# Nanobody substitutions against a Lactococcus prophage protein

The surface covered by the nanobody on its target, a prophage protein from Lactococcus, spanned a helix and neighbouring loops and strands, mixing glutamates with aromatic and basic side chains. All structures and outcomes described here were computed, not measured.

Target: MQAKYRGQLVEVWKISHRPIRETWVRHAFEQERLSWNEWNKNVLNFESISGDLALVGDFLIQKDGRRFHVVSRENVQRDLVFIDTEANYKIGN

Starting nanobody: EVQLQASGGGLVQPGGSLRLSCAASGISVSEYIMSWYRQAPGKQREVVATITRLGRIIYQDSVEGRFTISRDMAKNTVYLQMNSLKPEDTAVYFCNARDVFSPDDQYWGQGTQVTVSS

This is the structural model for those sequences.
Amino acid sequence: MQAKYRGQLVEVWKISHRPIRETWVRHAFEQERLSWNEWNKNVLNFESISGDLALVGDFLIQKDGRRFHVVSRENVQRDLVFIDTEANYKIGN
Amino acid sequence: EVQLQASGGGLVQPGGSLRLSCAASGISVSEYIMSWYRQAPGKQREVVATITRLGRIIYQDSVEGRFTISRDMAKNTVYLQMNSLKPEDTAVYFCNARDVFSPDDQYWGQGTQVTVSS
Repeated sequence: MQAKYRGQLVEVWKISHRPIRETWVRHAFEQERLSWNEWNKNVLNFESISGDLALVGDFLIQKDGRRFHVVSRENVQRDLVFIDTEANYKIGN
Repeated sequence: EVQLQASGGGLVQPGGSLRLSCAASGISVSEYIMSWYRQAPGKQREVVATITRLGRIIYQDSVEGRFTISRDMAKNTVYLQMNSLKPEDTAVYFCNARDVFSPDDQYWGQGTQVTVSS
């Protein structure tokens, strides 16, 4: 799924335990750039020096295969403008 | 059919060592996140050690420096070397294989009892 984040085109994944359709997300798990937290399966570990947390229901974004960023579900309407209309997603699903 | 067969438990004195083995069939240990869990009577099952597909290792704080997880791809087996054993390590130990993408897709082995007592 694609959106604009601060005026830039990004790939977006709503963090969930459902089957992962997004190829870039599956690839990131296979490379262990993403992993589910050992002690809390609702926490997604990603490449962060500060240990930033990403939760199930938040939105993971990536530009051009670079570092990951997280937009919380509380901030999604402020921070993301979705471009793709093919899927019947609702913000806050 | 997927099977994880844990063995190597027993009775040991404090300060002793044991090596647990988890032989897998029906899956490759190289394709799953492999973990050892333990459960003491009246306690919740807890993760002790994990080795990821790419060989990254994660330990519970209480066992780090004393326990070593490893795997042998040719034998399709995961090991837990337990050194400097303490009475607090007494538990049933379980082998687990977990899917990379879905944390709920997992297989459990039968437990092996470890008892640390004088």

Numbering runs sequentially along each chain, not by an antibody scheme. Initially, the binder's CDR2 lay against target E30, Q31, E32, E38 and W39, while CDR3 reached from target F29 and I20 to H17, W36 and K41. Each candidate carried binder substitutions made on the baseline, the best design so far, and was compared with it.

## 1. I58K/V100R

I58K/V100R was expected to enhance affinity. In CDR2, I58 had packed against target E38 and W39, whereas lysine formed a salt bridge with E38. In CDR3, position 100 left target F29 to pack against and pair with E30, which binder R53 now also bridged. Although binder T50 and R98 lost their bonds to target E38, matching positive charges to these glutamates probably outweighed the loss. Both substitutions entered the baseline.

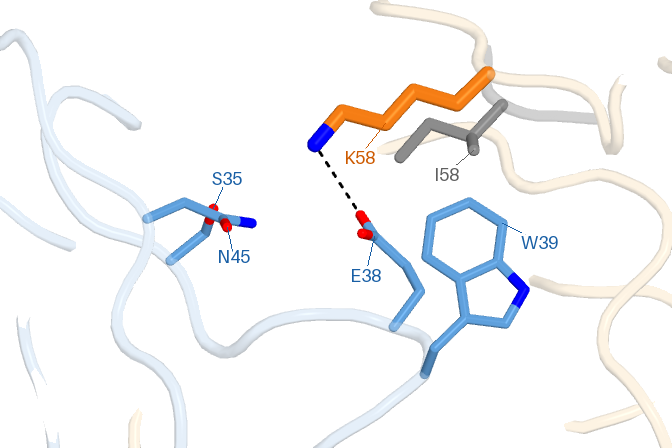
I58K beside target E38 and W39, with the old side chain gray, the new one orange and target residues blue. Only one of the repeated predictions is pictured each time, with dashes for its possible hydrogen bonds; the text follows the consensus of the predictions, so the two can differ.

## 2. L54E/K58V

L54E/K58V was predicted to bind far more weakly, and no reliable binding arrangement emerged. In CDR2, L54 had rested on target Q31 and E32, so glutamate there might have met repulsion. Valine could not reproduce the salt bridge from K58 to target E38.

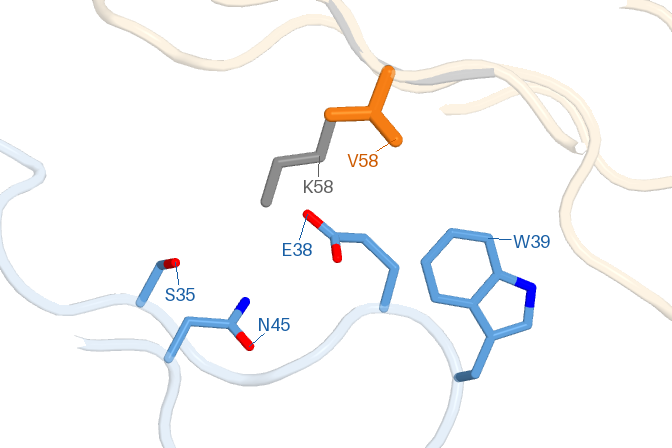
K58V superimposed on the baseline pose, near target E38 and W39.

## 3. K58Y/F101V

With K58Y/F101V, the modelled interface deteriorated sharply, leaving the binder's position uncertain. Tyrosine removed the charge facing target E38. In CDR3, valine was probably too small to replace F101, whose ring had nestled among target I20, R26, F29 and E30.

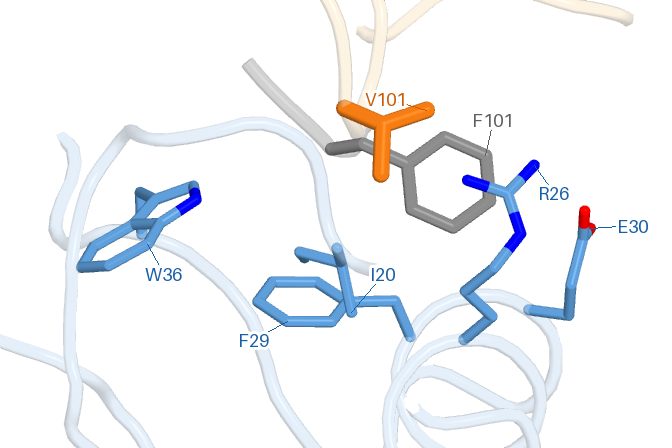
F101V overlaid on the baseline pose, among target I20, R26, F29, E30 and W36.

## 4. R53P/R100I

R53P/R100I was expected to be a much weaker binder and could not be placed with confidence. Both arginines, one in CDR2 and one in CDR3, had formed salt bridges with target E30. Removing them together plausibly left that carboxylate without a partner.

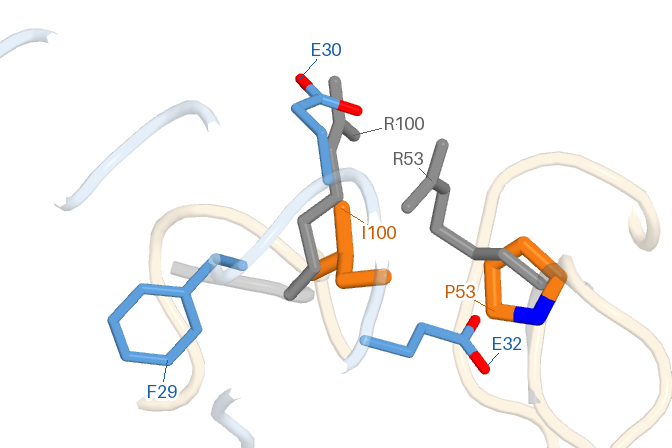
R53P and R100I mapped onto the baseline pose, with target F29, E30 and E32.

## 5. L54R/R100H

L54R/R100H was expected to reduce affinity. R54 retained leucine's packing on target Q31 and E32 but gained no salt bridge. H100 packed on target F29 and offered E30 a hydrogen bond in place of arginine's ion pair. That exchange seemed the likelier cost, though neither substitution was tested alone.

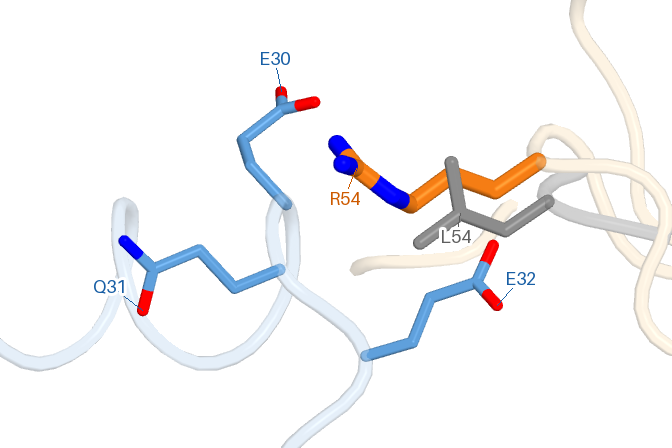
L54R beside target E30, Q31 and E32.

## 6. R100I/F101Q

Predicted binding was much weaker for R100I/F101Q. I100 still packed on target E30, but neither it nor binder R53 formed a salt bridge there. Q101 kept the backbone hydrogen bond to target W36 and touched I20, R26 and F29, yet lost E30. A flexible polar amide probably filled this site less well than an aromatic ring.

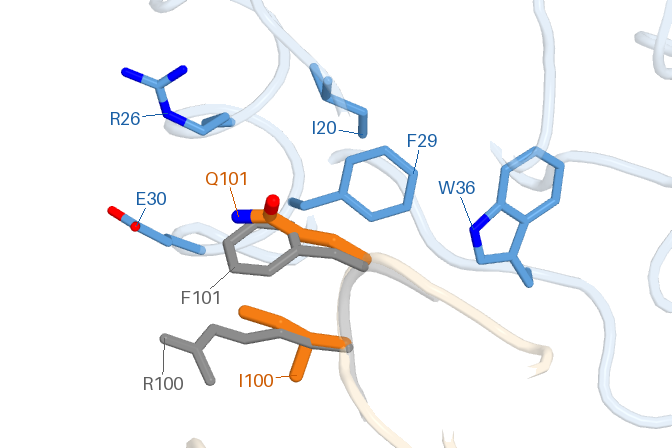
R100I and F101Q with target I20, R26, F29, E30 and W36.

## 7. R53D/R56S

R53D/R56S was expected to reduce affinity severely, and no dependable pose was found. These CDR2 arginines had paired with target E30 and E32, respectively. Aspartate brought negative charge to an acidic patch, while serine was short and uncharged, so electrostatic mismatch was a reasonable explanation.

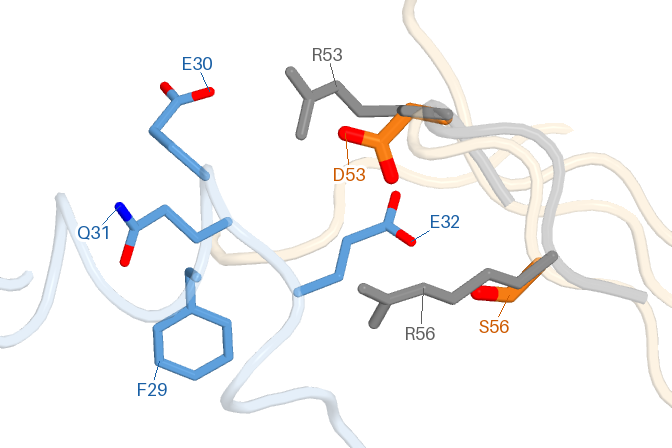
R53D and R56S laid onto the baseline pose, near target E30, Q31 and E32.

## 8. R53W/R98N

The modelled interface deteriorated greatly with R53W/R98N, and the binder's placement was unreliable. Bulky tryptophan could not sustain the salt bridge to target E30. R98, in CDR3, had only grazed target N37 and E38, so its contacts said little about its share of the loss.

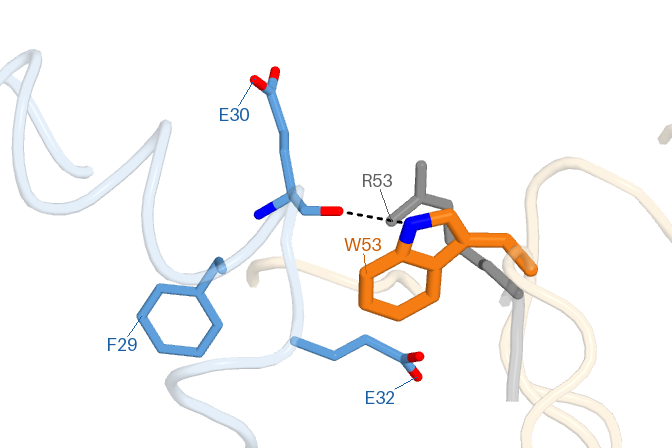
R53W beside target F29, E30 and E32.

## 9. S102N/Q106E

S102N/Q106E was predicted to bind more tightly. Neither CDR3 position had previously made steady contact. N102 only brushed target H17 and W36, but E106 formed a salt bridge with target K41, and binder D104 gained a hydrogen bond to H17. Binder R98 now packed against target K41, a like-charge approach that the added carboxylate may have eased. Both substitutions were carried forward into the new baseline.

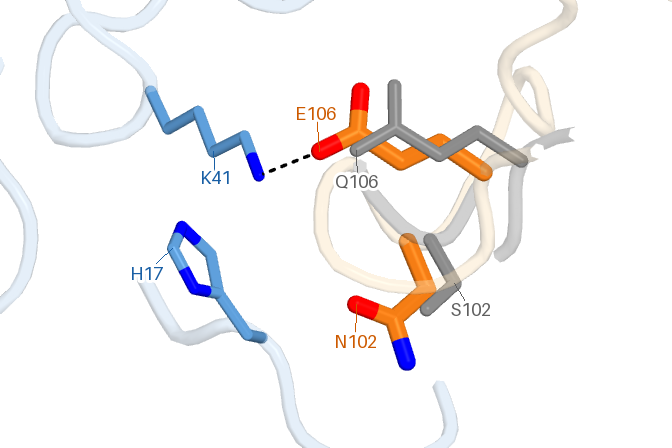
S102N and Q106E with target H17 and K41.

## 10. S28L/D104L

S28L/D104L left predicted affinity essentially unchanged and was not retained. Position 28, in CDR1, made no steady contact as either residue. In CDR3, L104 packed on target H17, giving up aspartate's hydrogen bond to it and the salt bridge with K41. This packing, with a new hydrogen bond from binder N102 to the H17 backbone, may have compensated.

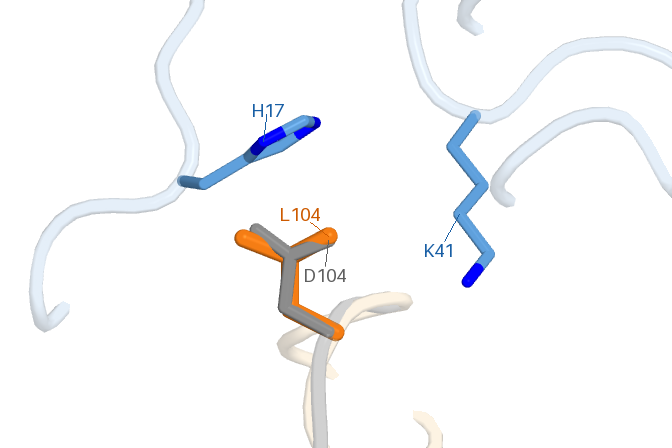
D104L beside target H17 and K41.

## 11. R53P/D104L

R53P/D104L was expected to bind about as well as the baseline, which stood. L104 again packed on target H17. P53 surrendered the salt bridge to target E30 and scarcely reached E32. Proline was thus tolerated here, with binder R100 available to E30, suggesting that R100I or the combined loss had undermined candidate 4.

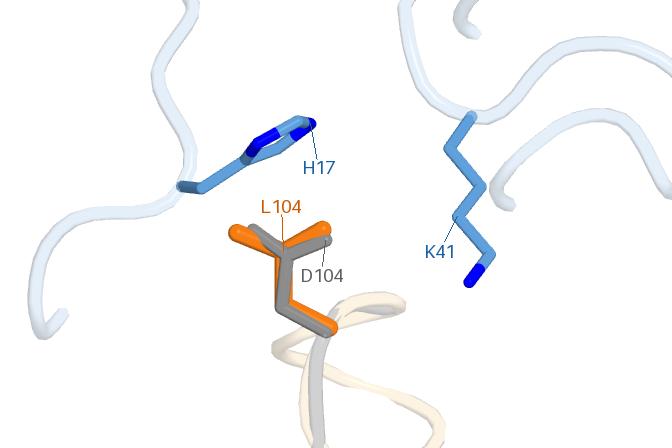
D104L near target H17 and K41.

## 12. I33V/D104L

With I33V/D104L, the modelled interface neither improved nor deteriorated appreciably, so the baseline remained. Position 33, in CDR1, lacked steady target contact before and after. L104 once more traded polar bonds for packing on target H17, perhaps affordably because binder E106 could still serve K41.

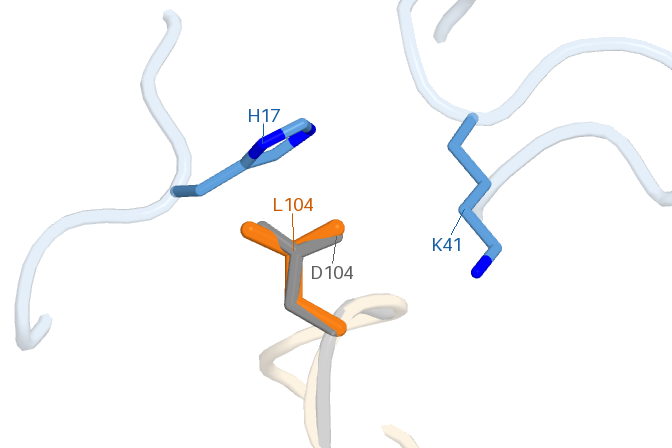
D104L with target H17 and K41.

## 13. L54Y/P103S

L54Y/P103S was predicted to be a far weaker binder, with no convincing docked arrangement. Tyrosine enlarged the side chain resting on target Q31 and E32. Serine replaced a CDR3 proline that had packed against target H17, W36 and K41, and may have cost both nonpolar contact and loop rigidity.

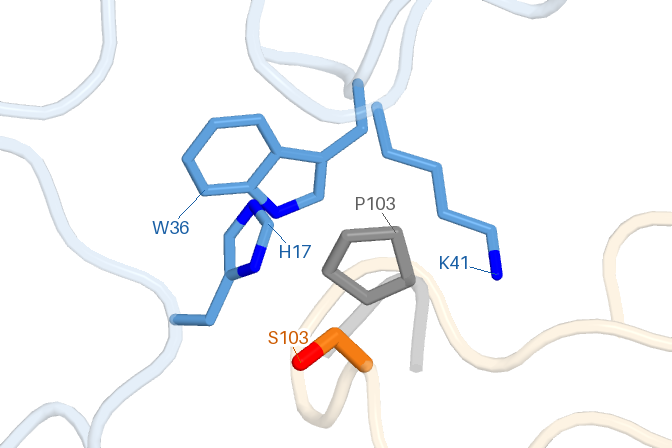
P103S superimposed on the baseline pose, among target H17, W36 and K41.

## 14. R56Y/P103A

R56Y/P103A was expected to reduce affinity. Y56 made only glancing contact with target E32, losing arginine's salt bridge and hydrogen bond. A103 kept target W36 and K41 but no longer reached H17, which also lost its bond to binder D104. Either substitution could have been responsible.

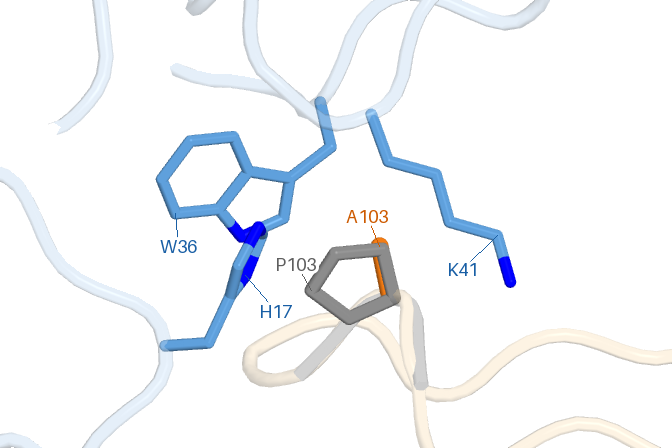
A103, from P103A, with target H17, W36 and K41.

## 15. R98T/N102F

For R98T/N102F, the modelled interface deteriorated markedly. R98 had hydrogen-bonded to the target N37 backbone and packed on K41, whereas the shorter threonine made no steady contact. F102 reached target P19, but the bonds from binder Y37 to target E38 and from binder D104 to target H17 disappeared, suggesting a wider disturbance.

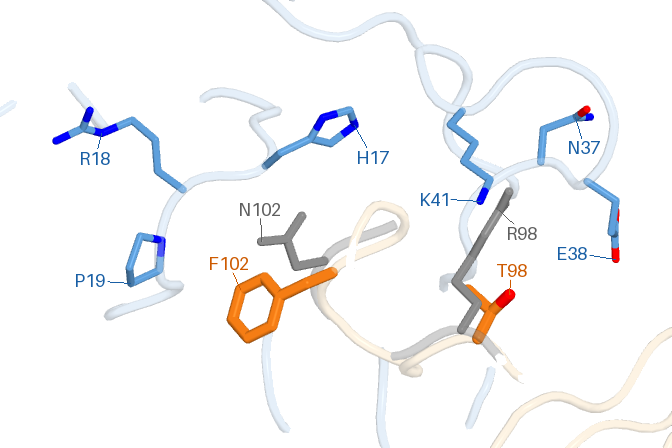
R98T and N102F with target H17, P19, N37, E38 and K41.

## 16. T52A/L54Y

T52A/L54Y was predicted to bind much more weakly. In CDR2, alanine lacked a hydroxyl to maintain threonine's hydrogen bond to target E32. Y54 kept its backbone bond to E32 but shifted its packing from target Q31 and E32 to E30, possibly displacing binder R100, which stopped packing there.

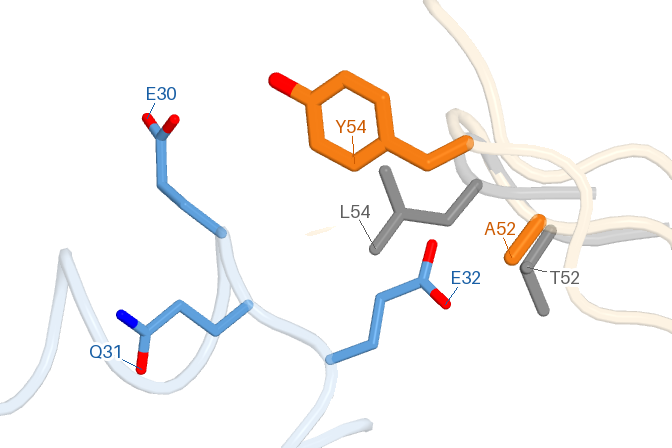
T52A and L54Y beside target E30, Q31 and E32.

## The final design and the target's preferences

Candidate 9, carrying I58K/V100R/S102N/Q106E, was the best overall. Its interface was confidently modelled, and it was expected to be a far stronger binder than the starting nanobody.

Final nanobody: EVQLQASGGGLVQPGGSLRLSCAASGISVSEYIMSWYRQAPGKQREVVATITRLGRIKYQDSVEGRFTISRDMAKNTVYLQMNSLKPEDTAVYFCNARDRFNPDDEYWGQGTQVTVSS

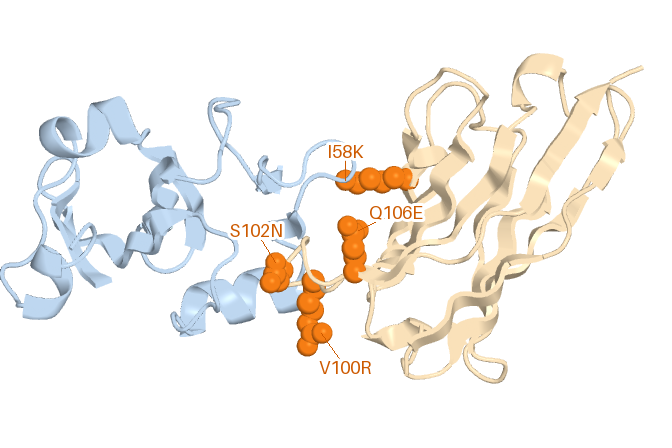
The final complex, with the target pale blue, the binder pale orange and the substituted side chains as orange spheres.

The predictions favored charge complementarity: binder R100 facing target E30, R56 facing E32, K58 facing E38 and E106 facing K41. They also favored keeping aromatic F101 against target I20, R26 and F29, P103 against H17 and W36, the T52 hydroxyl and L54 at E32, and the long R98 side chain near N37. Because substitutions came in pairs, these individual assignments remained inferences.

Binder positions 28 and 33 appeared permissive, 104 accepted leucine, and 53 accepted proline in one background with R100 present. The predictions argued against acidic residues near the target's glutamates, stripping away their basic partners, tyrosine at 54, and smaller or polar replacements at 101 and 103.